Side-chain swaps in an antibody Fv against a PadR family protein

The target was a bacterial transcription regulator containing a PadR N-terminal domain: MAVDKSLVSGSTSMLILRLLSEKDMYGYEMIETLREKSENVFELKAGTLYPLLHSMEEKGFLEAYEQEAVGKVRKYYHLTKSGKKQLKVKAEEWKEYSRAVVNVMGAMGDDGRSACYGQA

The starting binder was an antibody Fv: VH: QVQLVQSGAEVKKPGASVKVSCKASGYTFTRYSMHWVRQAPGQGLEWMGRIIVLPGITKYAPRLQDRVTMTRDTSTSTVYMELSSLRSEDTAVYYCARNLSSSRGYWGQGTTVTVSS VL: DVVMTQSPLSLPVTLGQPASISCKSSQSLVDDEGTSRLNWFQQRPGQSPRRLIYEASNRDSGVPDRFSGSGSGTDFTLKISRVEAEDVGVYYCMQSDYSPRTFGQGTRLEIK

In silico complex, binder last:
Amino acid sequence: MAVDKSLVSGSTSMLILRLLSEKDMYGYEMIETLREKSENVFELKAGTLYPLLHSMEEKGFLEAYEQEAVGKVRKYYHLTKSGKKQLKVKAEEWKEYSRAVVNVMGAMGDDGRSACYGQA
Amino acid sequence: QVQLVQSGAEVKKPGASVKVSCKASGYTFTRYSMHWVRQAPGQGLEWMGRIIVLPGITKYAPRLQDRVTMTRDTSTSTVYMELSSLRSEDTAVYYCARNLSSSRGYWGQGTTVTVSS
Amino acid sequence: DVVMTQSPLSLPVTLGQPASISCKSSQSLVDDEGTSRLNWFQQRPGQSPRRLIYEASNRDSGVPDRFSGSGSGTDFTLKISRVEAEDVGVYYCMQSDYSPRTFGQGTRLEIK
């Protein structure tokens, strides 16, 4: 099942921060984990991921280090304290956005029922 | 600013062990890996292994893995390399080095270990 | 282990002239993000090694711009545009894409 790319790209940084809040990961590990957890909805490409990781590292949200995995040296990323704060900011922004979208969609097609959708 | 200061020269007999220290200063010790590289007289460089200081995970060159042990003491910001069952071919200068392949690398001054009967 | 092969092993150069050192790896050194993990080190007589180049082409801090690295995958080159007396020493390439990390044999640069 495909989801519009503009919806996916708007949440990508938040999702990466969320994955790294669980444990340190290297790039392909993040891609696979995201694909699995989203049941194939989020199929992040390396060409999108690595520029984003570099940007977040420059902003101080991530720190990188090297560790061997399956005979190859890989670059692992660690979520910093600043990154944890950024995750909270992004999660709250997404929560507010989701509520606003649900309210508009419900108001347009709903005759008075209240519902709670899409909380993160 | 960043400094890696190694322990002094050692003379050992075959079959003995040697433990070389590398004291780090001028940076956050726990955020970096430390590598060990040796150089036999008149020879090139040989990577021996590395330790990820936190949590202390090591990876050694297969040729040496049976004889080398790397440890660290975070309270003194010091990394140690111990090589056991010494042979004459272990005669070399031993270097510690921070971040061999990422931006801004630093090397210790080297520690000469001589193995002779 | 990845084998790193340097040429030449001995490089006499006239002061002010360019120098070029080749390094070839037995395997591609391209990492997950498309970067070639090839490093160049300089060891002056009696000194510890010093890194010059990382990721094939990036100069380390404080390295003069007469040093440049190029290449990708398996074939790499270190160039010195105009050799100075202080450049005398041994130059090593090292791959950091595979465990164990491995060095080339070294290239001894001398002034004629």

The site centered on the target's strands E63 to E68 and K72 to H78, flanked by loops and by helical Y28, Y50 and H54. VH R31, VH R50, VL R37 and VL R101 formed salt bridges with its glutamates, while VL D97 and VL D32 paired with its K72 and R74. Numbering is sequential along each chain, not by an antibody scheme.

All structures and binding effects here were computed, not measured. Each step was compared with the parent, the best design up to that point.

Step 1 introduced VL T35→K into the starting design and produced a predicted gain in binding. Neither side chain at this CDR-L1 position held a steady contact with the target, so the contacts did not explain the gain. The variant became the parent.

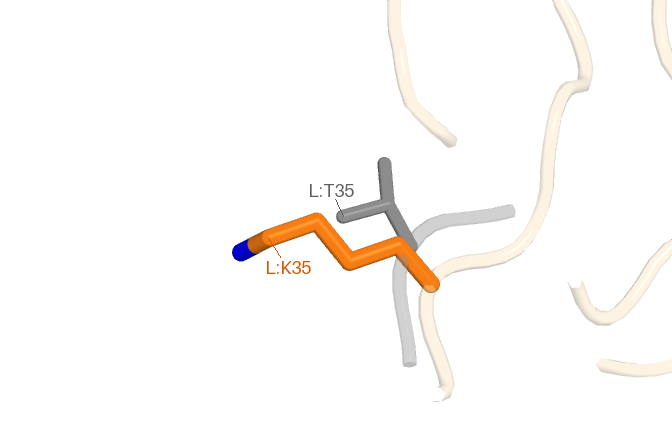
VL T35→K, with the old side chain gray and the new one orange; target residues, blue in close-ups, are too distant to appear. The close-ups each come from a single predicted structure, whose polar contacts are dashed; some don't hold up in repeat predictions, and the text doesn't count them.

In step 2, with VH Y32→H + VH L54→R, the modelled affinity stayed about where it was. These positions, in CDR-H1 and CDR-H2, had no lasting hold on the target before or after. VH R31 picked up packing against target E63, without evident benefit, and the parent was retained.

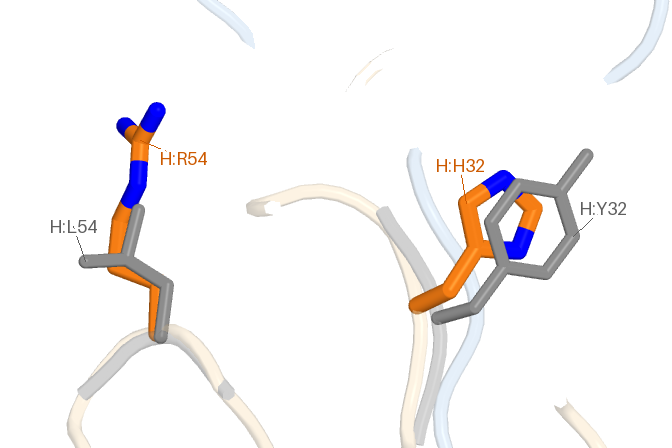
VH Y32→H + VH L54→R, with no target residue near enough to draw.

Step 3, VH N99→H, left the predicted stability of the complex essentially unchanged. Although CDR-H3 often dominates antibody interfaces, neither asparagine nor histidine engaged the target steadily from this position. The swap was dropped.

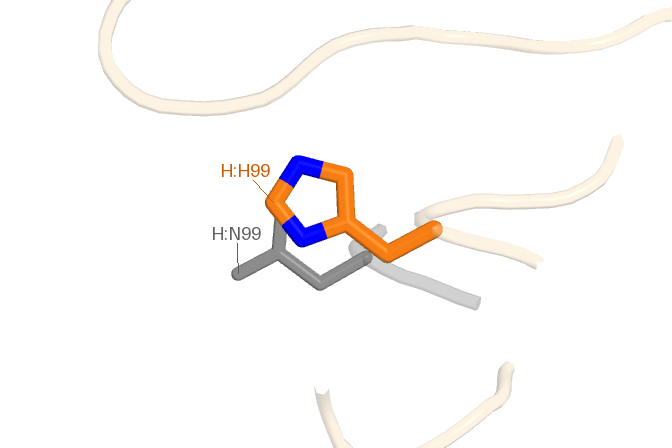
VH N99→H, with no target residue in range.

For step 4, VL D32→R + VL S99→K, predicted binding was sharply down. In the parent, VL D32 in CDR-L1 paired with target R74 and lay against Y28, while VL S99 in CDR-L3 touched target E68 and made a backbone hydrogen bond to G71. The variant could not be placed reliably, so its contacts were unknown. Repulsion between the new arginine and target R74 was plausible, but the lysine may also have contributed. Neither swap was kept.

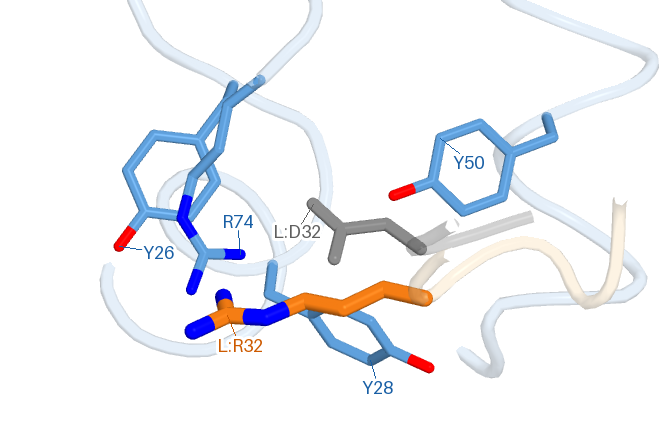
VL D32→R, overlaid on the parent's pose beside target Y26, Y28, Y50 and R74.

Step 5, VL E33→L, was computed to be unfavorable. This CDR-L1 glutamate had rested on target Y50 and hydrogen-bonded to H54. Leucine, whose side chain cannot make that bond, settled against target G27, A46 and L49, and the binder shifted. VH R31 and VH Y32 gained hydrogen bonds to target H78 and E63, respectively, but VL D32 lost its salt bridge to target R74. The new contacts apparently did not repay the losses, and the parent stood.

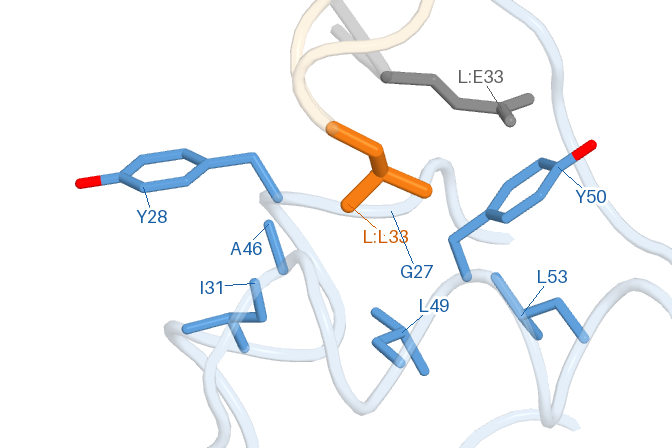
VL E33→L among target G27, A46, L49, Y50 and their neighbors.

Step 6, VH S101→R + VL D97→L, left the Fv a weaker predicted binder and was discarded. In CDR-H3, arginine exchanged the serine's hydrogen bond to target E66 for glancing contact with E66 and K75. In CDR-L3, leucine kept the backbone bond to target V73 and lay against K72, but could not replace the salt bridge. VL V30 also lost its backbone bond to target K72. Lost polar pairing from either swap could have been responsible.

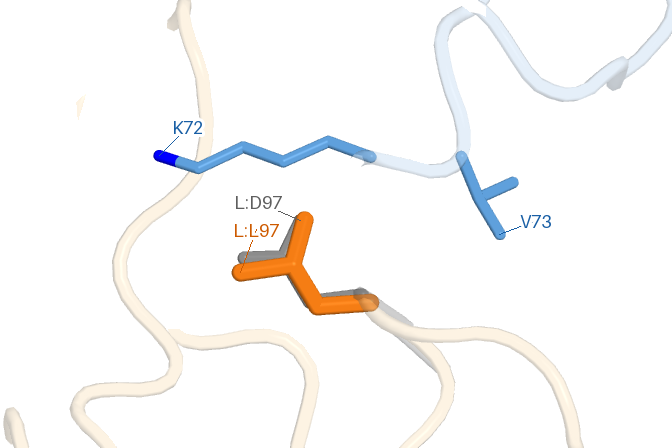
VL D97→L beside target K72 and V73.

Introduced into the parent in step 7, VH I52→Y + VL Y98→I produced a loss in modelled binding. The CDR-H2 isoleucine had lain against target Y65; tyrosine kept that contact and added packing on E66 and a hydrogen bond to its backbone. In CDR-L3, isoleucine gave up the tyrosine's contact with target K72 and only grazed G71 and V73, while VL R101 lost its packing on target V73. Added contacts thus guaranteed nothing, though neither swap could be blamed alone. Both were dropped.

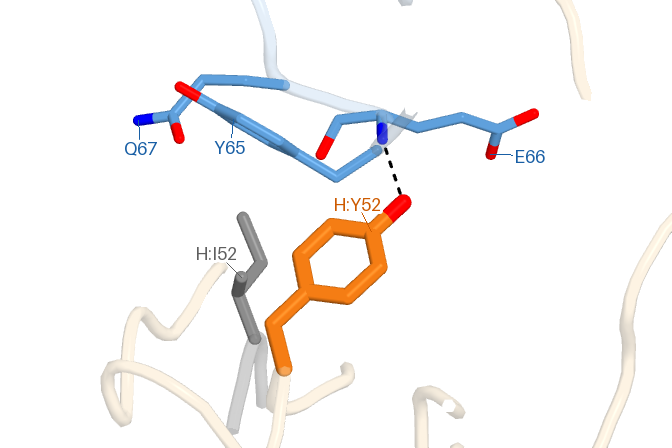
VH I52→Y beside target Y65, E66 and Q67.

With VL Y98→N in step 8, the predicted affinity held roughly level, and the parent stayed. Asparagine merely brushed target G71, K72 and V73, so the ring's packing on K72 seemed dispensable. This cast some suspicion on VH Y52 in step 7, although isoleucine and asparagine need not behave alike at VL 98.

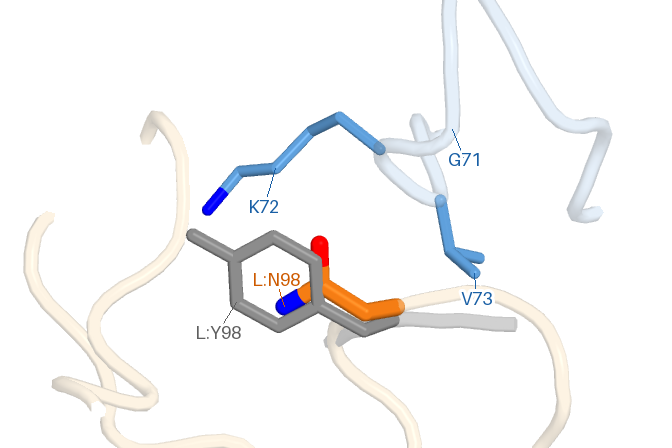
VL Y98→N near target G71, K72 and V73.

Step 9, VH R31→K + VH I57→R, stabilized the modelled complex. In CDR-H1, the parent's arginine made only faint contact with target E63, as did the lysine. In CDR-H2, the longer, polar arginine turned a marginal touch on target Q67 into a hydrogen bond. That bond was a plausible explanation, but the swaps were not separated. Both entered the parent.

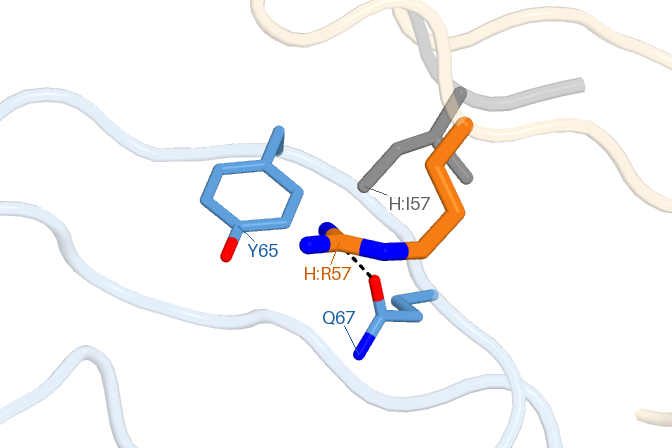
VH I57→R beside target Y65 and Q67.

The prediction for step 10, VL S99→I, was that binding was far down. Isoleucine preserved the contact with target E68 and the backbone bond to G71, and it reached V73, against which VL R101 no longer packed. A branched side chain may have crowded this important arginine, although such modest contact changes hardly explained so large a loss. Serine stayed.

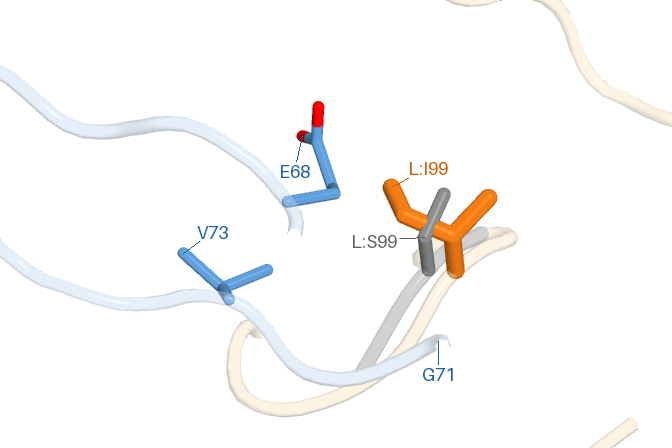
VL S99→I among target E68, G71 and V73.

Step 11, VH L54→R alone, had no appreciable computed effect. As in step 2, neither leucine nor arginine found a steady partner on the target, and the swap was set aside.

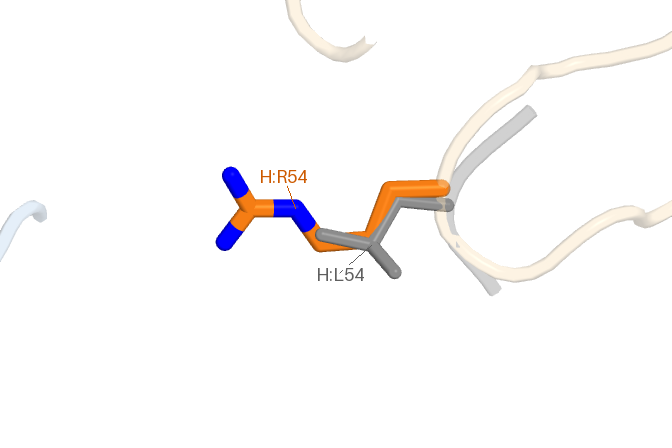
VH L54→R, with no target residue close enough to show.

Step 12, VH P55→L, made the Fv a stronger predicted binder and gave a new parent. Proline had made no steady contact, whereas leucine packed against target Y65, whose aromatic ring suits a nonpolar partner. Neighboring VH L54 also came to rest on target H78, suggesting that removing the rigid proline let CDR-H2 settle closer.

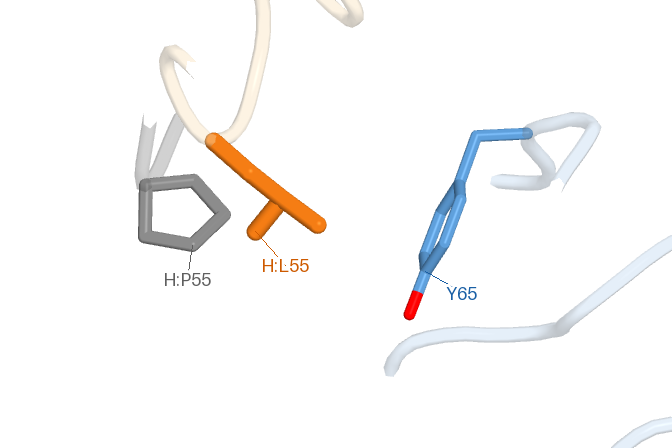
VH P55→L beside target Y65.

In step 13, VL D31→N + VL R37→K produced no net change in predicted binding and was not carried forward. Both swaps lay in CDR-L1. Asparagine, like aspartate, only skimmed target K72, and lysine preserved the salt bridge to target E66. Positive charge at VL 37 seemed to matter more than which residue supplied it.

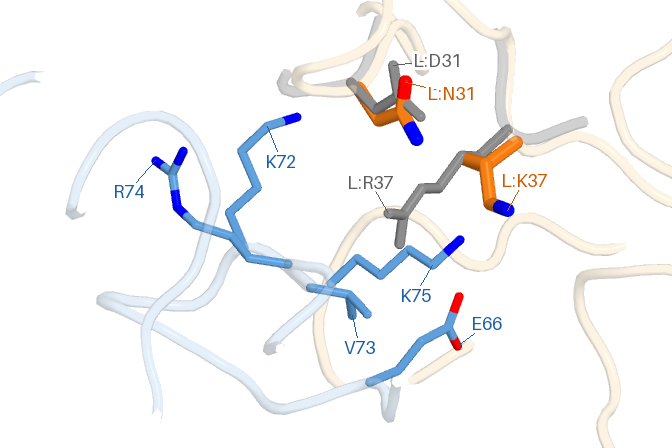
VL D31→N + VL R37→K near target E66 and K72 through K75.

With VL E33→W in step 14, the expected affinity fell. Tryptophan still lay against target Y50, but the hydrogen bond to H54 was gone. As in step 5, hydrophobic bulk appeared to be a poor substitute for that polar contact, and glutamate was retained.

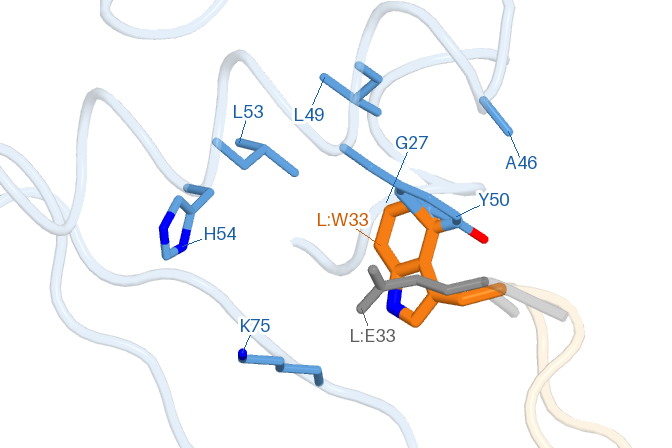
VL E33→W with target Y50, H54 and surrounding residues.

Step 15, VH R57→I + VL E33→D, destabilized the predicted complex and was discarded. Reverting to isoleucine removed the hydrogen bond to target Q67. Aspartate kept the charge and the contact with target Y50 but, being one carbon shorter, apparently could not reach H54. Either loss may have mattered, and extra packing of VL D32 on target R74 did not compensate.

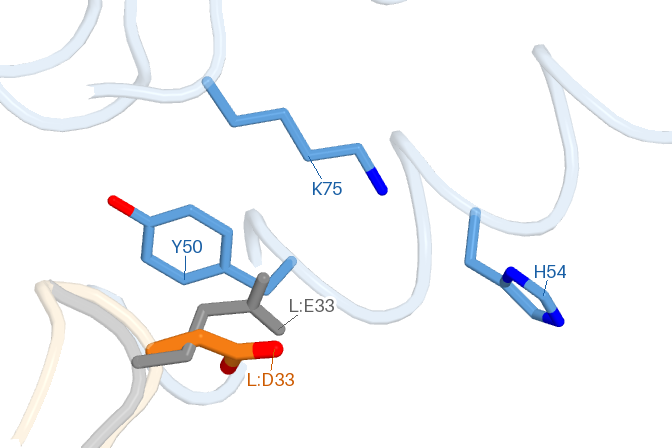
VL E33→D near target Y50, H54 and K75.

Step 16, VH L54→R + VH S101→F, was predicted to be favorable, and both swaps were kept. VH L54 had been touching target E63 and H78; arginine formed a salt bridge to D24 and both packed against and hydrogen-bonded to H78. Phenylalanine traded the serine's hydrogen bond to target E66 for packing on E66 and K75. Elsewhere, VH K31 and VL D32 gained packing on target E63 and R74, respectively, while VL S99 lost its backbone bond to target G71. VH L55 may have brought the previously neutral arginine within reach, but the phenylalanine could equally have supplied the gain.

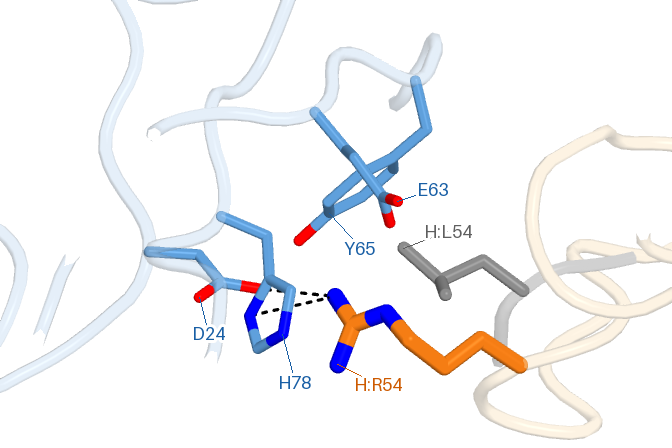
VH L54→R among target D24, E63, Y65 and H78.

The best design carried VH R31→K + VH L54→R + VH P55→L + VH I57→R + VH S101→F + VL T35→K. Its interface was modelled with confidence, and it was predicted to bind far better than the start: VH: QVQLVQSGAEVKKPGASVKVSCKASGYTFTKYSMHWVRQAPGQGLEWMGRIIVRLGRTKYAPRLQDRVTMTRDTSTSTVYMELSSLRSEDTAVYYCARNLFSSRGYWGQGTTVTVSS VL: DVVMTQSPLSLPVTLGQPASISCKSSQSLVDDEGKSRLNWFQQRPGQSPRRLIYEASNRDSGVPDRFSGSGSGTDFTLKISRVEAEDVGVYYCMQSDYSPRTFGQGTRLEIK

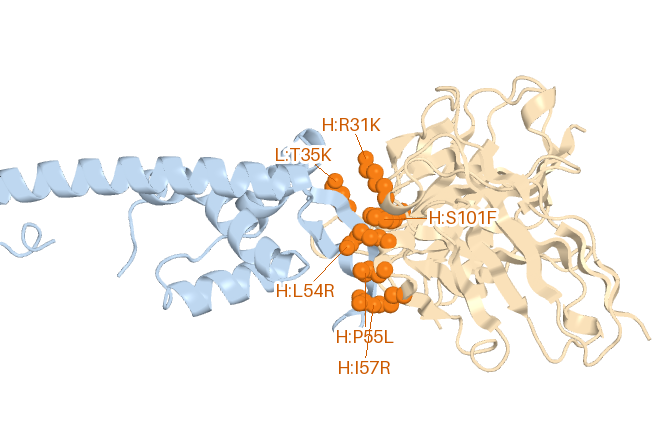
The final complex, with the target pale blue, the binder pale orange and the changed side chains as orange spheres.

Overall, the predictions favored a binder that matched the charges on the target's strands: basic VH R50, VL R37 and VL R101 facing target E66 and E68, and acidic VL D32 and VL D97 facing target R74 and K72. At VL 33 they favored glutamate, the only residue tried that bonded to target H54. In CDR-H2 they favored a nonpolar leucine at VH 55 against target Y65. Arginines at VH 54 and VH 57, reaching target D24, H78 and Q67, and phenylalanine at VH 101 also belonged to the best design, though each gained only in a paired step. Lysine at VL 35 helped for no visible reason.

The predictions tolerated lysine at VL 37 and asparagine at VL 98. They argued against hydrophobic replacements at VL 33, against side chains bulkier than serine at VL 99 and, less directly, against removing the acids at VL 32 and VL 97.